Shaping a minibinder for a YcfA family protein

The target is a YcfA family protein from Methanocorpusculaceae: MAVLKAETVKKAMKKKGFIVEAGRQKHPRYYFEDNGEIAAVKTHMSHNDQELTDFLQAQMAAQLHISKADFLEMISWKIEHEGIANIYREKGLL

The starting binder is: SRLIRRLKRTFDRLVEHPTDFMKEGDAKDALLDLGDATPGISDDQVDDLWASQNRFQKDAMYDPDRAPAALARLRRANNAVIAVAEANQ

The predicted pose of the binder on its target:
């Protein structure tokens, strides 16, 4: 099971259409936007963690309403923005 | 005090459903909203509560014999944040 660098995950999230919610707290919050619509999903990352272990990967995937396999494919750039949006539309989250 | 009630409620739900990642996410969301609204809550307190939530959930899922101790630590961290928030009202 691969350990992921937090910066790799953050970069992929941004490129795939996830928006970082700004606040005074340093723990980023992520939501997904497609064509002005906001998906009914939200997840968080720690500003202190340099790596995402298996537990944290499972936590994020569950909060994003995707399988851990799809989460990993998103991070490795095998799923594009539209692929993620289609998953959410099929689930009724968009 | 609406934010304080939300943190208390999400904490109770996390304790009741310790392996539910959505309950944990709700608790983190409540913590960050309260921290954003309350400058008196230090970064260290937010970090400690954040880490305590993850430890409790991880132990509940993978090492249940350790979960009671992790819960006690989580409850102390949660109470510390609430105490600061209440003092700032």
């Amino acid at each position: 099971m691969a350990v992921l660098k937090a910066e790799t995950v953050k970069k992929a999230m941004k490129k795939k259409g996830f928006i970082v919610e700004a606040g005074r707290q340093k723990h980023p919050r992520y939501y997904f936007e497609d064509n002005g619509e906001i998906a009914a999903v939200k997840t968080h990352m720690s500003h202190n963690d340099q790596e995402l272990t298996d537990f944290l990967q499972a936590q994020m995937a569950a909060q994003l309403h995707i399988s851990k396999a799809d989460f990993l494919e998103m991070i490795s750039w095998k799923i594009e923005h539209e692929g993620i949006a289609n998953i959410y539309r099929e689930k009724g989250l968009l | 005090s609406r934010l304080i009630r939300r943190l208390k409620r999400t904490f109770d739900r996390l304790v009741e459903h310790p392996t539910d990642f959505m309950k944990e996410g709700d608790a983190k969301d409540a913590l960050l909203d309260l921290g954003d609204a309350t400058p008196g809550i230090s970064d260290d307190q937010v970090d400690d509560l954040w880490a305590s939530q993850n430890r409790f959930q991880k132990d509940a899922m993978y090492d249940p014999d350790r979960a009671p101790a992790a819960l006690a630590r989580l409850r102390r961290a949660n109470n510390a944040v609430i105490a600061v928030a209440e003092a700032n009202q």

All structures and binding effects here are model predictions, and experiments might show otherwise.

Do the binder swaps p.Gly25Leu and p.Asp36Glu cost us any predicted binding? Gly25 only grazes target His44 and Gln63, while Asp36 contacts target Gly23 to Gln25 and salt-bridges Arg29. No, the mutant gains, and becomes the parent sequence, the design that further swaps build on. Leu25 packs against target Lys42, His44 and Gln63, and Glu36 pairs with target Arg24. Leucine plausibly fills space that glycine leaves empty, though either swap could be responsible.

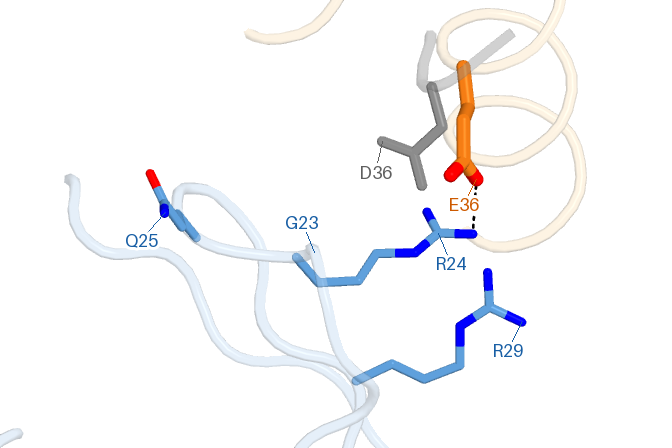
Binder swap p.Asp36Glu, old side chain gray and new orange, with target Gly23, Arg24, Gln25 and Arg29 in blue. In every panel, a dashed line is a polar contact in that particular model; the discussion ignores those that don't recur across predictions.

What is the predicted outcome of p.Met22Asn with p.Leu25Ser? Met22 rests on target Gln63 and His65, and Leu25 on target Lys42, His44 and Gln63. A reduction in binding, so the parent sequence stays. Asn22 hardly reaches the target, and Ser25 keeps only Gln63. These smaller, polar side chains probably bury less surface.

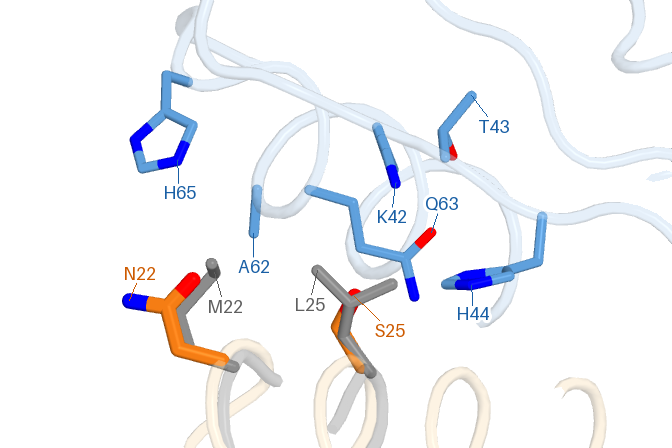
Swaps p.Leu25Ser and p.Met22Asn with target Lys42, His44, Ala62, Gln63 and His65.

Is p.Glu24Ala with p.Leu25Gly predicted to be beneficial, detrimental or neutral? Glu24 hydrogen-bonds to target Gln59 and Gln63, beside the patch Leu25 covers. Detrimental. Both small replacements merely brush the target, and binder Asn54 loses its hydrogen bond to target Gln59. Lost packing, lost hydrogen bonds or both could explain it.

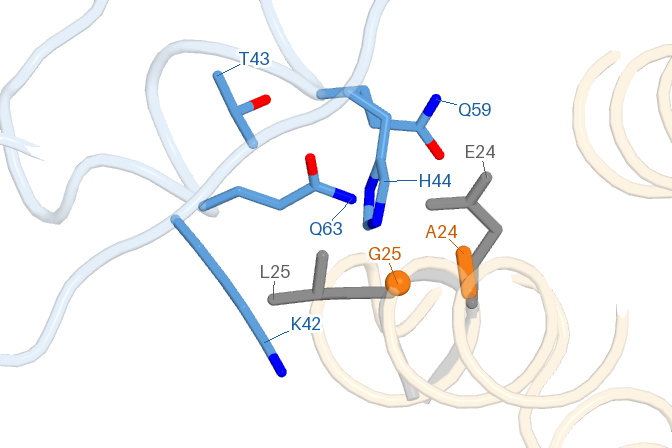
Swaps p.Leu25Gly and p.Glu24Ala with target Lys42, His44, Gln59 and Gln63.

Do p.Phe21Gln, p.Met22Leu, p.Lys28Gln and p.Lys58Tyr cost any predicted binding? Phe21 lies against target Phe55, Ala58, Gln59 and Ala62, Met22 against target Gln63 and His65, and Lys58 against target Phe55; Lys28 skims target His44 and Gln59. Yes, a great deal. The binder docks differently, with Gln21 at target Ala40, His65 and Leu93, Gln28 at target Arg29, and Tyr58 at target Ala62. Removing the ring at 21 may release an anchor on the target helix.

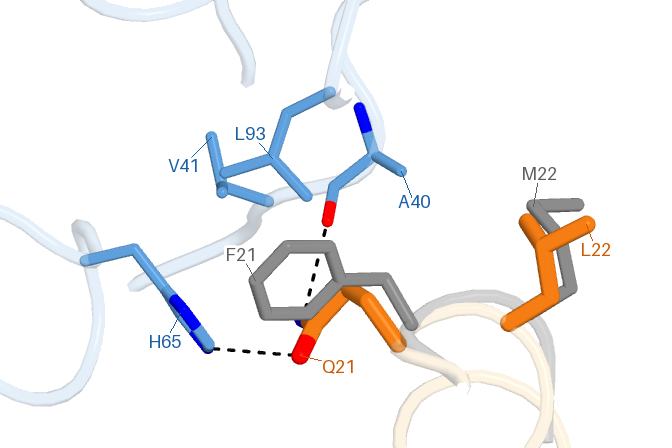
Swaps p.Phe21Gln and p.Met22Leu, the old binder laid onto the new pose, with target Ala40, Val41, His65 and Leu93.

What happens to modelled binding with p.Lys28Thr, p.Asp29Thr, p.Glu36Asp and p.Asp47Ala? Lys28 makes little contact, but the acids form salt bridges: Asp29 with target Arg29 and Lys42, Glu36 with target Arg24, and Asp47 with target Lys26. A large reduction. Thr28 and Thr29 touch target His44 and Asp36 keeps its bridge, but those from binder positions 29 and 47 vanish. This basic stretch of the target probably needs acidic partners.

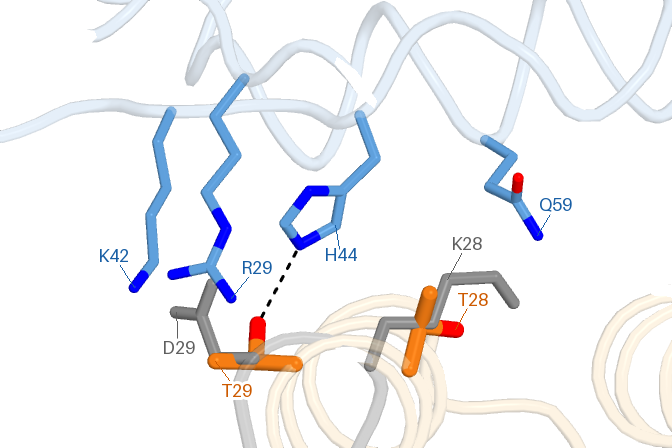
Swaps p.Asp29Thr and p.Lys28Thr with target Arg29, Lys42, His44 and Gln59.

Are p.Leu25Gln and p.Lys58Val together expected to help, harm or change nothing? Leu25 covers target Lys42, His44 and Gln63, and Lys58 leans on target Phe55. They do severe harm. Gln25 hydrogen-bonds to the backbone of target Lys42 and keeps Gln63 but leaves His44, while Val58 still meets target Phe55. The new hydrogen bond may be a poor trade for nonpolar packing.

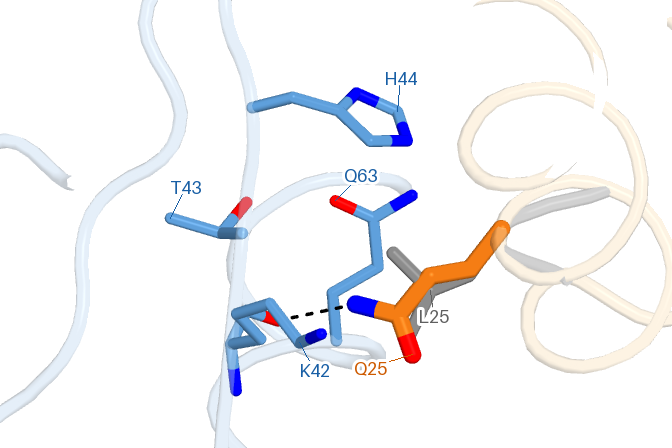
Swap p.Leu25Gln with target Lys42, Thr43, His44 and Gln63.

Is there a predicted cost to p.Leu32Gln with p.Trp50Thr? Leu32 touches target His27, and Trp50 spans target His27, His44, Met45 and Ser46. Yes, binding drops. Thr50 retains only His27, although Gln32 reaches target Gln25, Arg29 and His44. Threonine is probably too small to replace the broad indole ring.

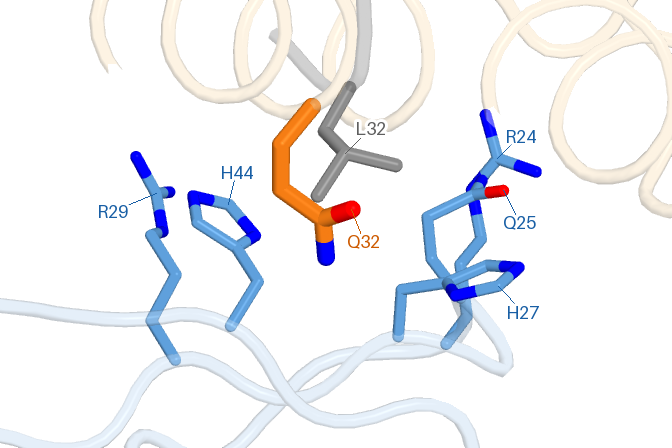
Swap p.Leu32Gln with target Gln25, His27, Arg29 and His44.

What is the computed outcome of p.Phe21Tyr with p.Leu25Tyr? Phe21 sits on the target helix from Phe55 to Gln63, and Leu25 between target Lys42, His44 and Gln63. A large reduction. Tyr21 loses target Phe55, Tyr25 adds target Thr43, and binder Asp29 loses its salt bridge to target Lys42. The added bulk may disturb a close fit.

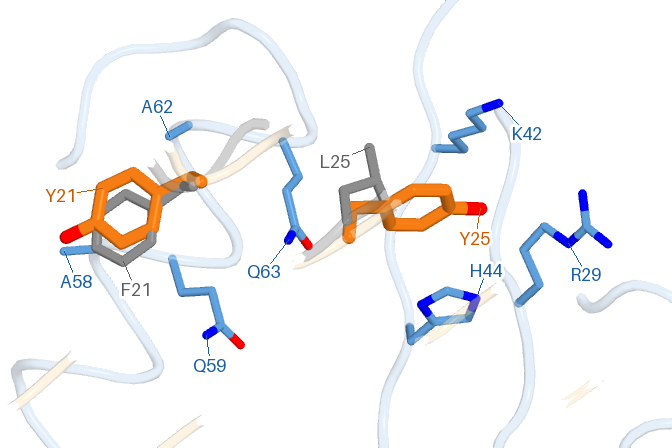
Swaps p.Phe21Tyr and p.Leu25Tyr with target Lys42, His44, Ala58, Gln59, Ala62 and Gln63.

Is p.Phe21Arg with p.Lys28Ile beneficial, detrimental or neutral for predicted binding? Phe21 covers target Phe55, Ala58, Gln59 and Ala62, whereas Lys28 only grazes target His44 and Gln59. Strongly detrimental. No reliable binding arrangement emerges, so the new contacts are unknown. Charged arginine likely suits this largely nonpolar patch poorly.

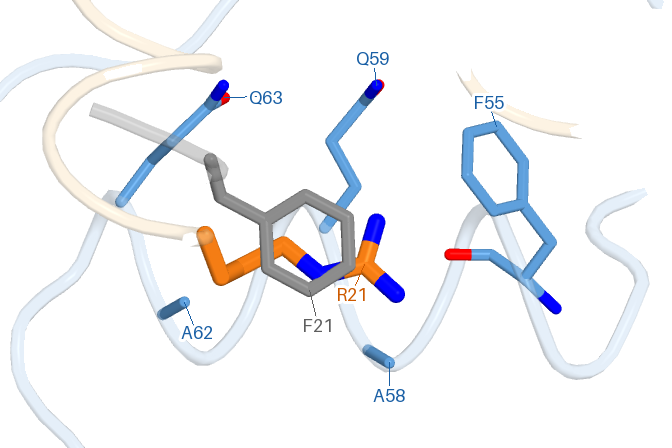
Swap p.Phe21Arg, laid onto the earlier pose, with target Phe55, Ala58, Gln59, Ala62 and Gln63.

Do p.Asp29Ile and p.Asp33Pro cost us any modelled binding? Asp29 pairs with target Arg29 and Lys42 and hydrogen-bonds to His44; Asp33 pairs with target Arg24 and Arg29. Yes, the loss is large, and the binder cannot be placed with confidence. Both negative charges are gone, and proline may also distort the binder's second helix.

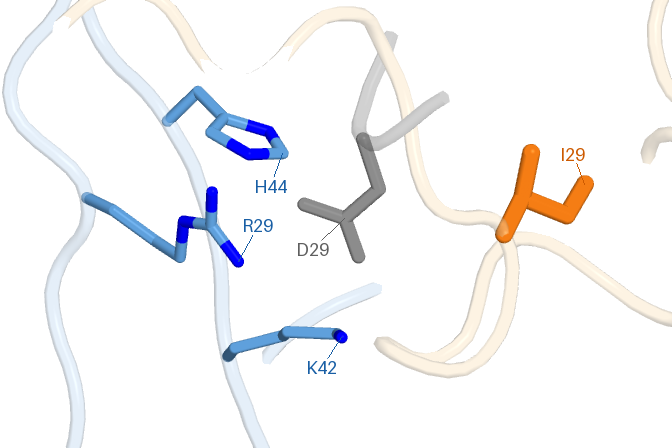
Swap p.Asp29Ile, laid onto the earlier pose, with target Arg29, Lys42 and His44.

What outcome is predicted for p.Glu24Phe, p.Asp29Gln, p.Leu32Glu and p.Lys58Tyr? Glu24 contacts target Gln59 and Gln63, Asp29 target Arg29, Lys42 and His44, Leu32 target His27, and Lys58 target Phe55. A large reduction, with no trustworthy pose. Neutralizing Asp29 is a plausible cause, but the swaps cannot be separated.

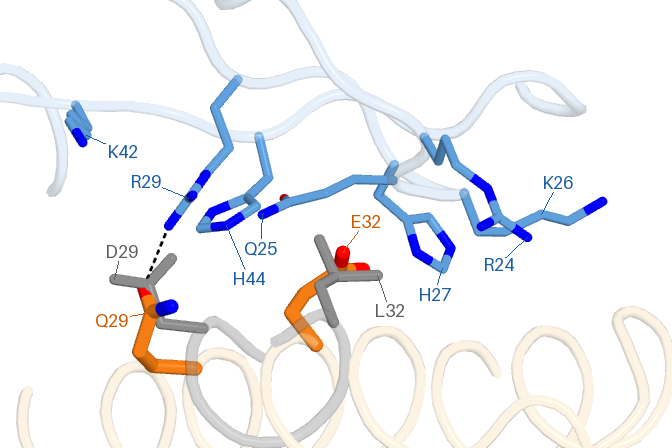
Swaps p.Leu32Glu and p.Asp29Gln with target His27, Arg29, Lys42 and His44.

Should we expect p.Asp29Thr with p.Val46Ala to be beneficial, detrimental or neutral? Asp29 bridges target Arg29 and Lys42, while Val46 scarcely reaches target His27. Strongly detrimental in the prediction, which leaves the pose uncertain. Since Val46 makes so little contact, the missing carboxylate is the likelier cause, though alanine could affect the binder's own packing.

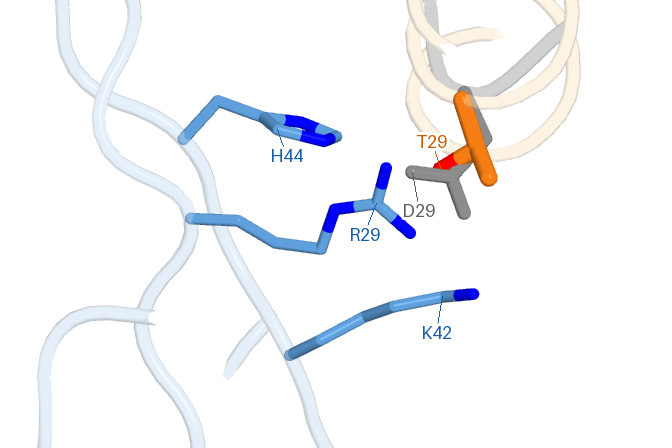
Swap p.Asp29Thr, laid onto the earlier pose, with target Arg29, Lys42 and His44.

Does p.Glu24Met with p.Gln53Met cost any predicted binding? Glu24 hydrogen-bonds to target Gln59 and Gln63, and Gln53 has no lasting target contact. No, binding gains, and this mutant becomes the parent sequence. Met24 only brushes those glutamines, and Met53 makes no steady contact. Binder Lys28 gains a hydrogen bond to target Gln59 as binder Asn54 loses one. The contacts do not explain the gain, but Glu24's hydrogen bonds appear dispensable.

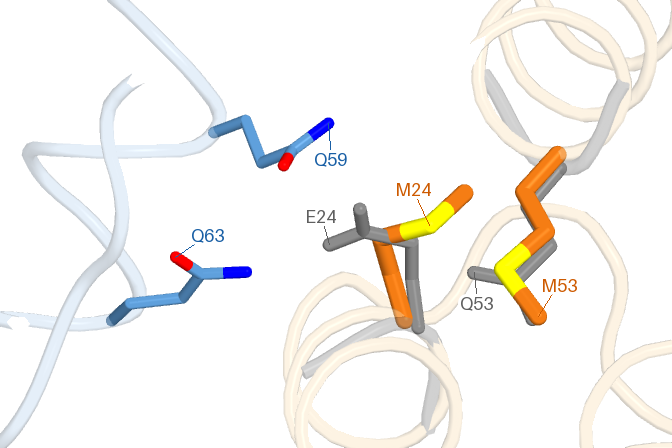
Swaps p.Glu24Met and p.Gln53Met with target Gln59 and Gln63.

What do p.Trp50Met and p.Arg66Asn do to computed binding? Trp50 now lies against target His27, His44 and Ser46, while Arg66 has no stable target partner. They reduce it. Met50 keeps only His27, and Asn66 finds no partner either. As with threonine, the likely problem is losing the ring's wide coverage.

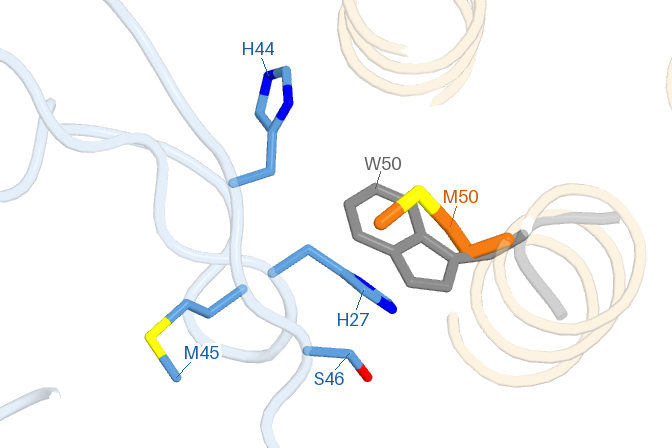
Swap p.Trp50Met with target His27, His44, Met45 and Ser46.

Are p.Phe21Tyr, p.Leu25Met, p.Val46Ile and p.Trp50Leu together predicted to be beneficial, detrimental or neutral? Phe21 holds the target helix, Leu25 and Trp50 share target His44 among their contacts, and Val46 skims target Arg24 and His27. Strongly detrimental. Tyr21 loses target Ala62 and Gln63, Met25 keeps only target Gln63, and Ile46 and Leu50 touch only target His27. Binder Asp29 also loses its polar bonds to target Lys42 and His44. Even conservative swaps can apparently add up to a poor fit.

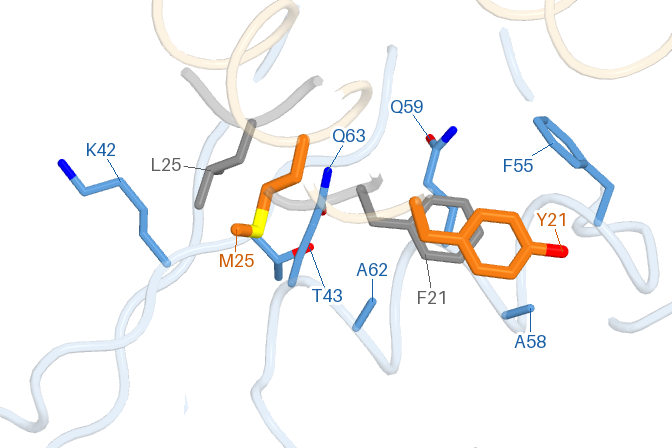
Swaps p.Phe21Tyr and p.Leu25Met with target Lys42, Phe55, Ala58, Gln59, Ala62 and Gln63.

Do p.Leu25Lys, p.Glu36Asp, p.Asn54Arg and p.Lys58Arg carry a predicted cost? Leu25 meets target Lys42, His44 and Gln63, Glu36 meets target Arg24, and Asn54 and Lys58 rest on target Phe55. Yes, a heavy one, and no dependable pose remains. Lysine at 25 may be repelled by target Lys42, although the other swaps could contribute.

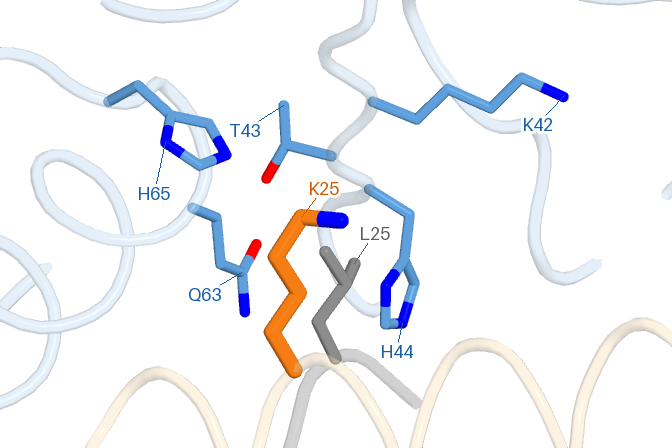
Swap p.Leu25Lys with target Lys42, Thr43, His44, Gln63 and His65.

What is the predicted outcome of p.Arg13Glu, p.Leu32His, p.Lys58Glu and p.Asn79Asp? Leu32 touches target His27 and Arg29, Lys58 touches target Phe55, and Arg13 and Asn79 have no steady target contact. An improvement, and all these swaps are kept. His32 hydrogen-bonds to target Glu21 and, through the backbone, Gln25, and nestles against target Gln25, Arg29 and His44. Glu58 stays on target Phe55, while Glu13 and Asp79 remain unengaged. Histidine may suit these polar loops, and a more negative binder may complement their basic residues, but no swap is tested alone.

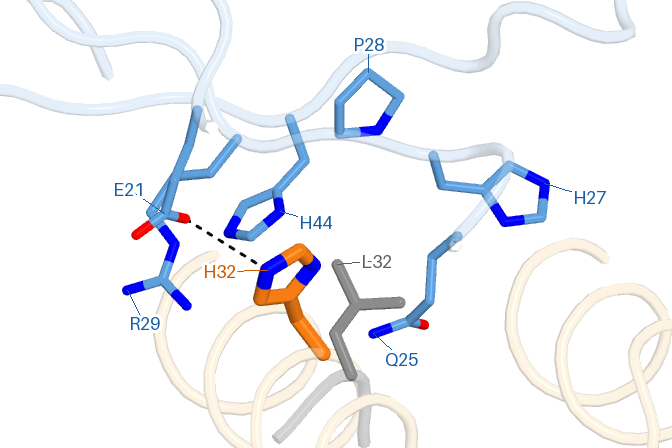
Swap p.Leu32His with target Glu21, Gln25, His27, Arg29 and His44.

This last mutant is the best overall and is predicted to bind far better than the start. It carries p.Arg13Glu, p.Glu24Met, p.Gly25Leu, p.Leu32His, p.Asp36Glu, p.Gln53Met, p.Lys58Glu and p.Asn79Asp.

Its sequence is: SRLIRRLKRTFDELVEHPTDFMKMLDAKDALHDLGEATPGISDDQVDDLWASMNRFQEDAMYDPDRAPAALARLRRANDAVIAVAEANQ

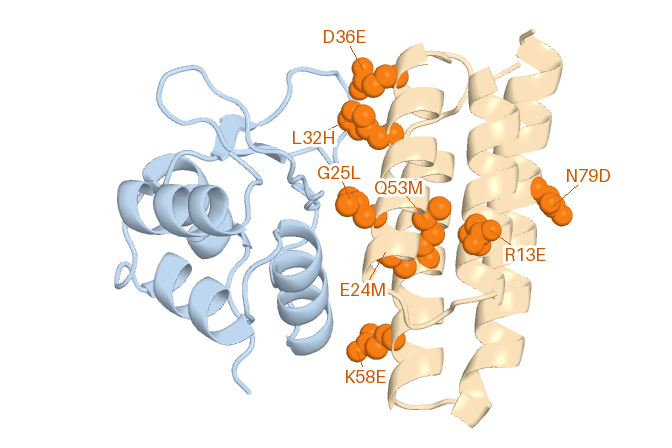
The final complex, target pale blue and binder pale orange, with side chains that differ from the start as orange spheres.

The predictions favor a binder whose second and third helices combine well-fitted nonpolar side chains with acids, though every position is judged from combined swaps. Binder position 21 favors phenylalanine against target Phe55, Ala58, Gln59 and Ala62. Position 25 favors leucine by target Lys42 and Gln63, and position 50 tryptophan across target His27 and His44 to Ser46. Position 29 favors aspartate, paired with target Arg29 and Lys42, supported by binder Asp33, Glu36 and Asp47 along the target loop from Gly23 to Arg29. Histidine at 32, methionine at 24 and glutamate at 58 accompany predicted gains, with less certain individual roles.

In the binder, the predictions argue against removing the charge at 29, shrinking Trp50, replacing Phe21 with a polar residue or even tyrosine, and making position 25 smaller, bulkier or more polar. Proline within the second helix is probably also best avoided.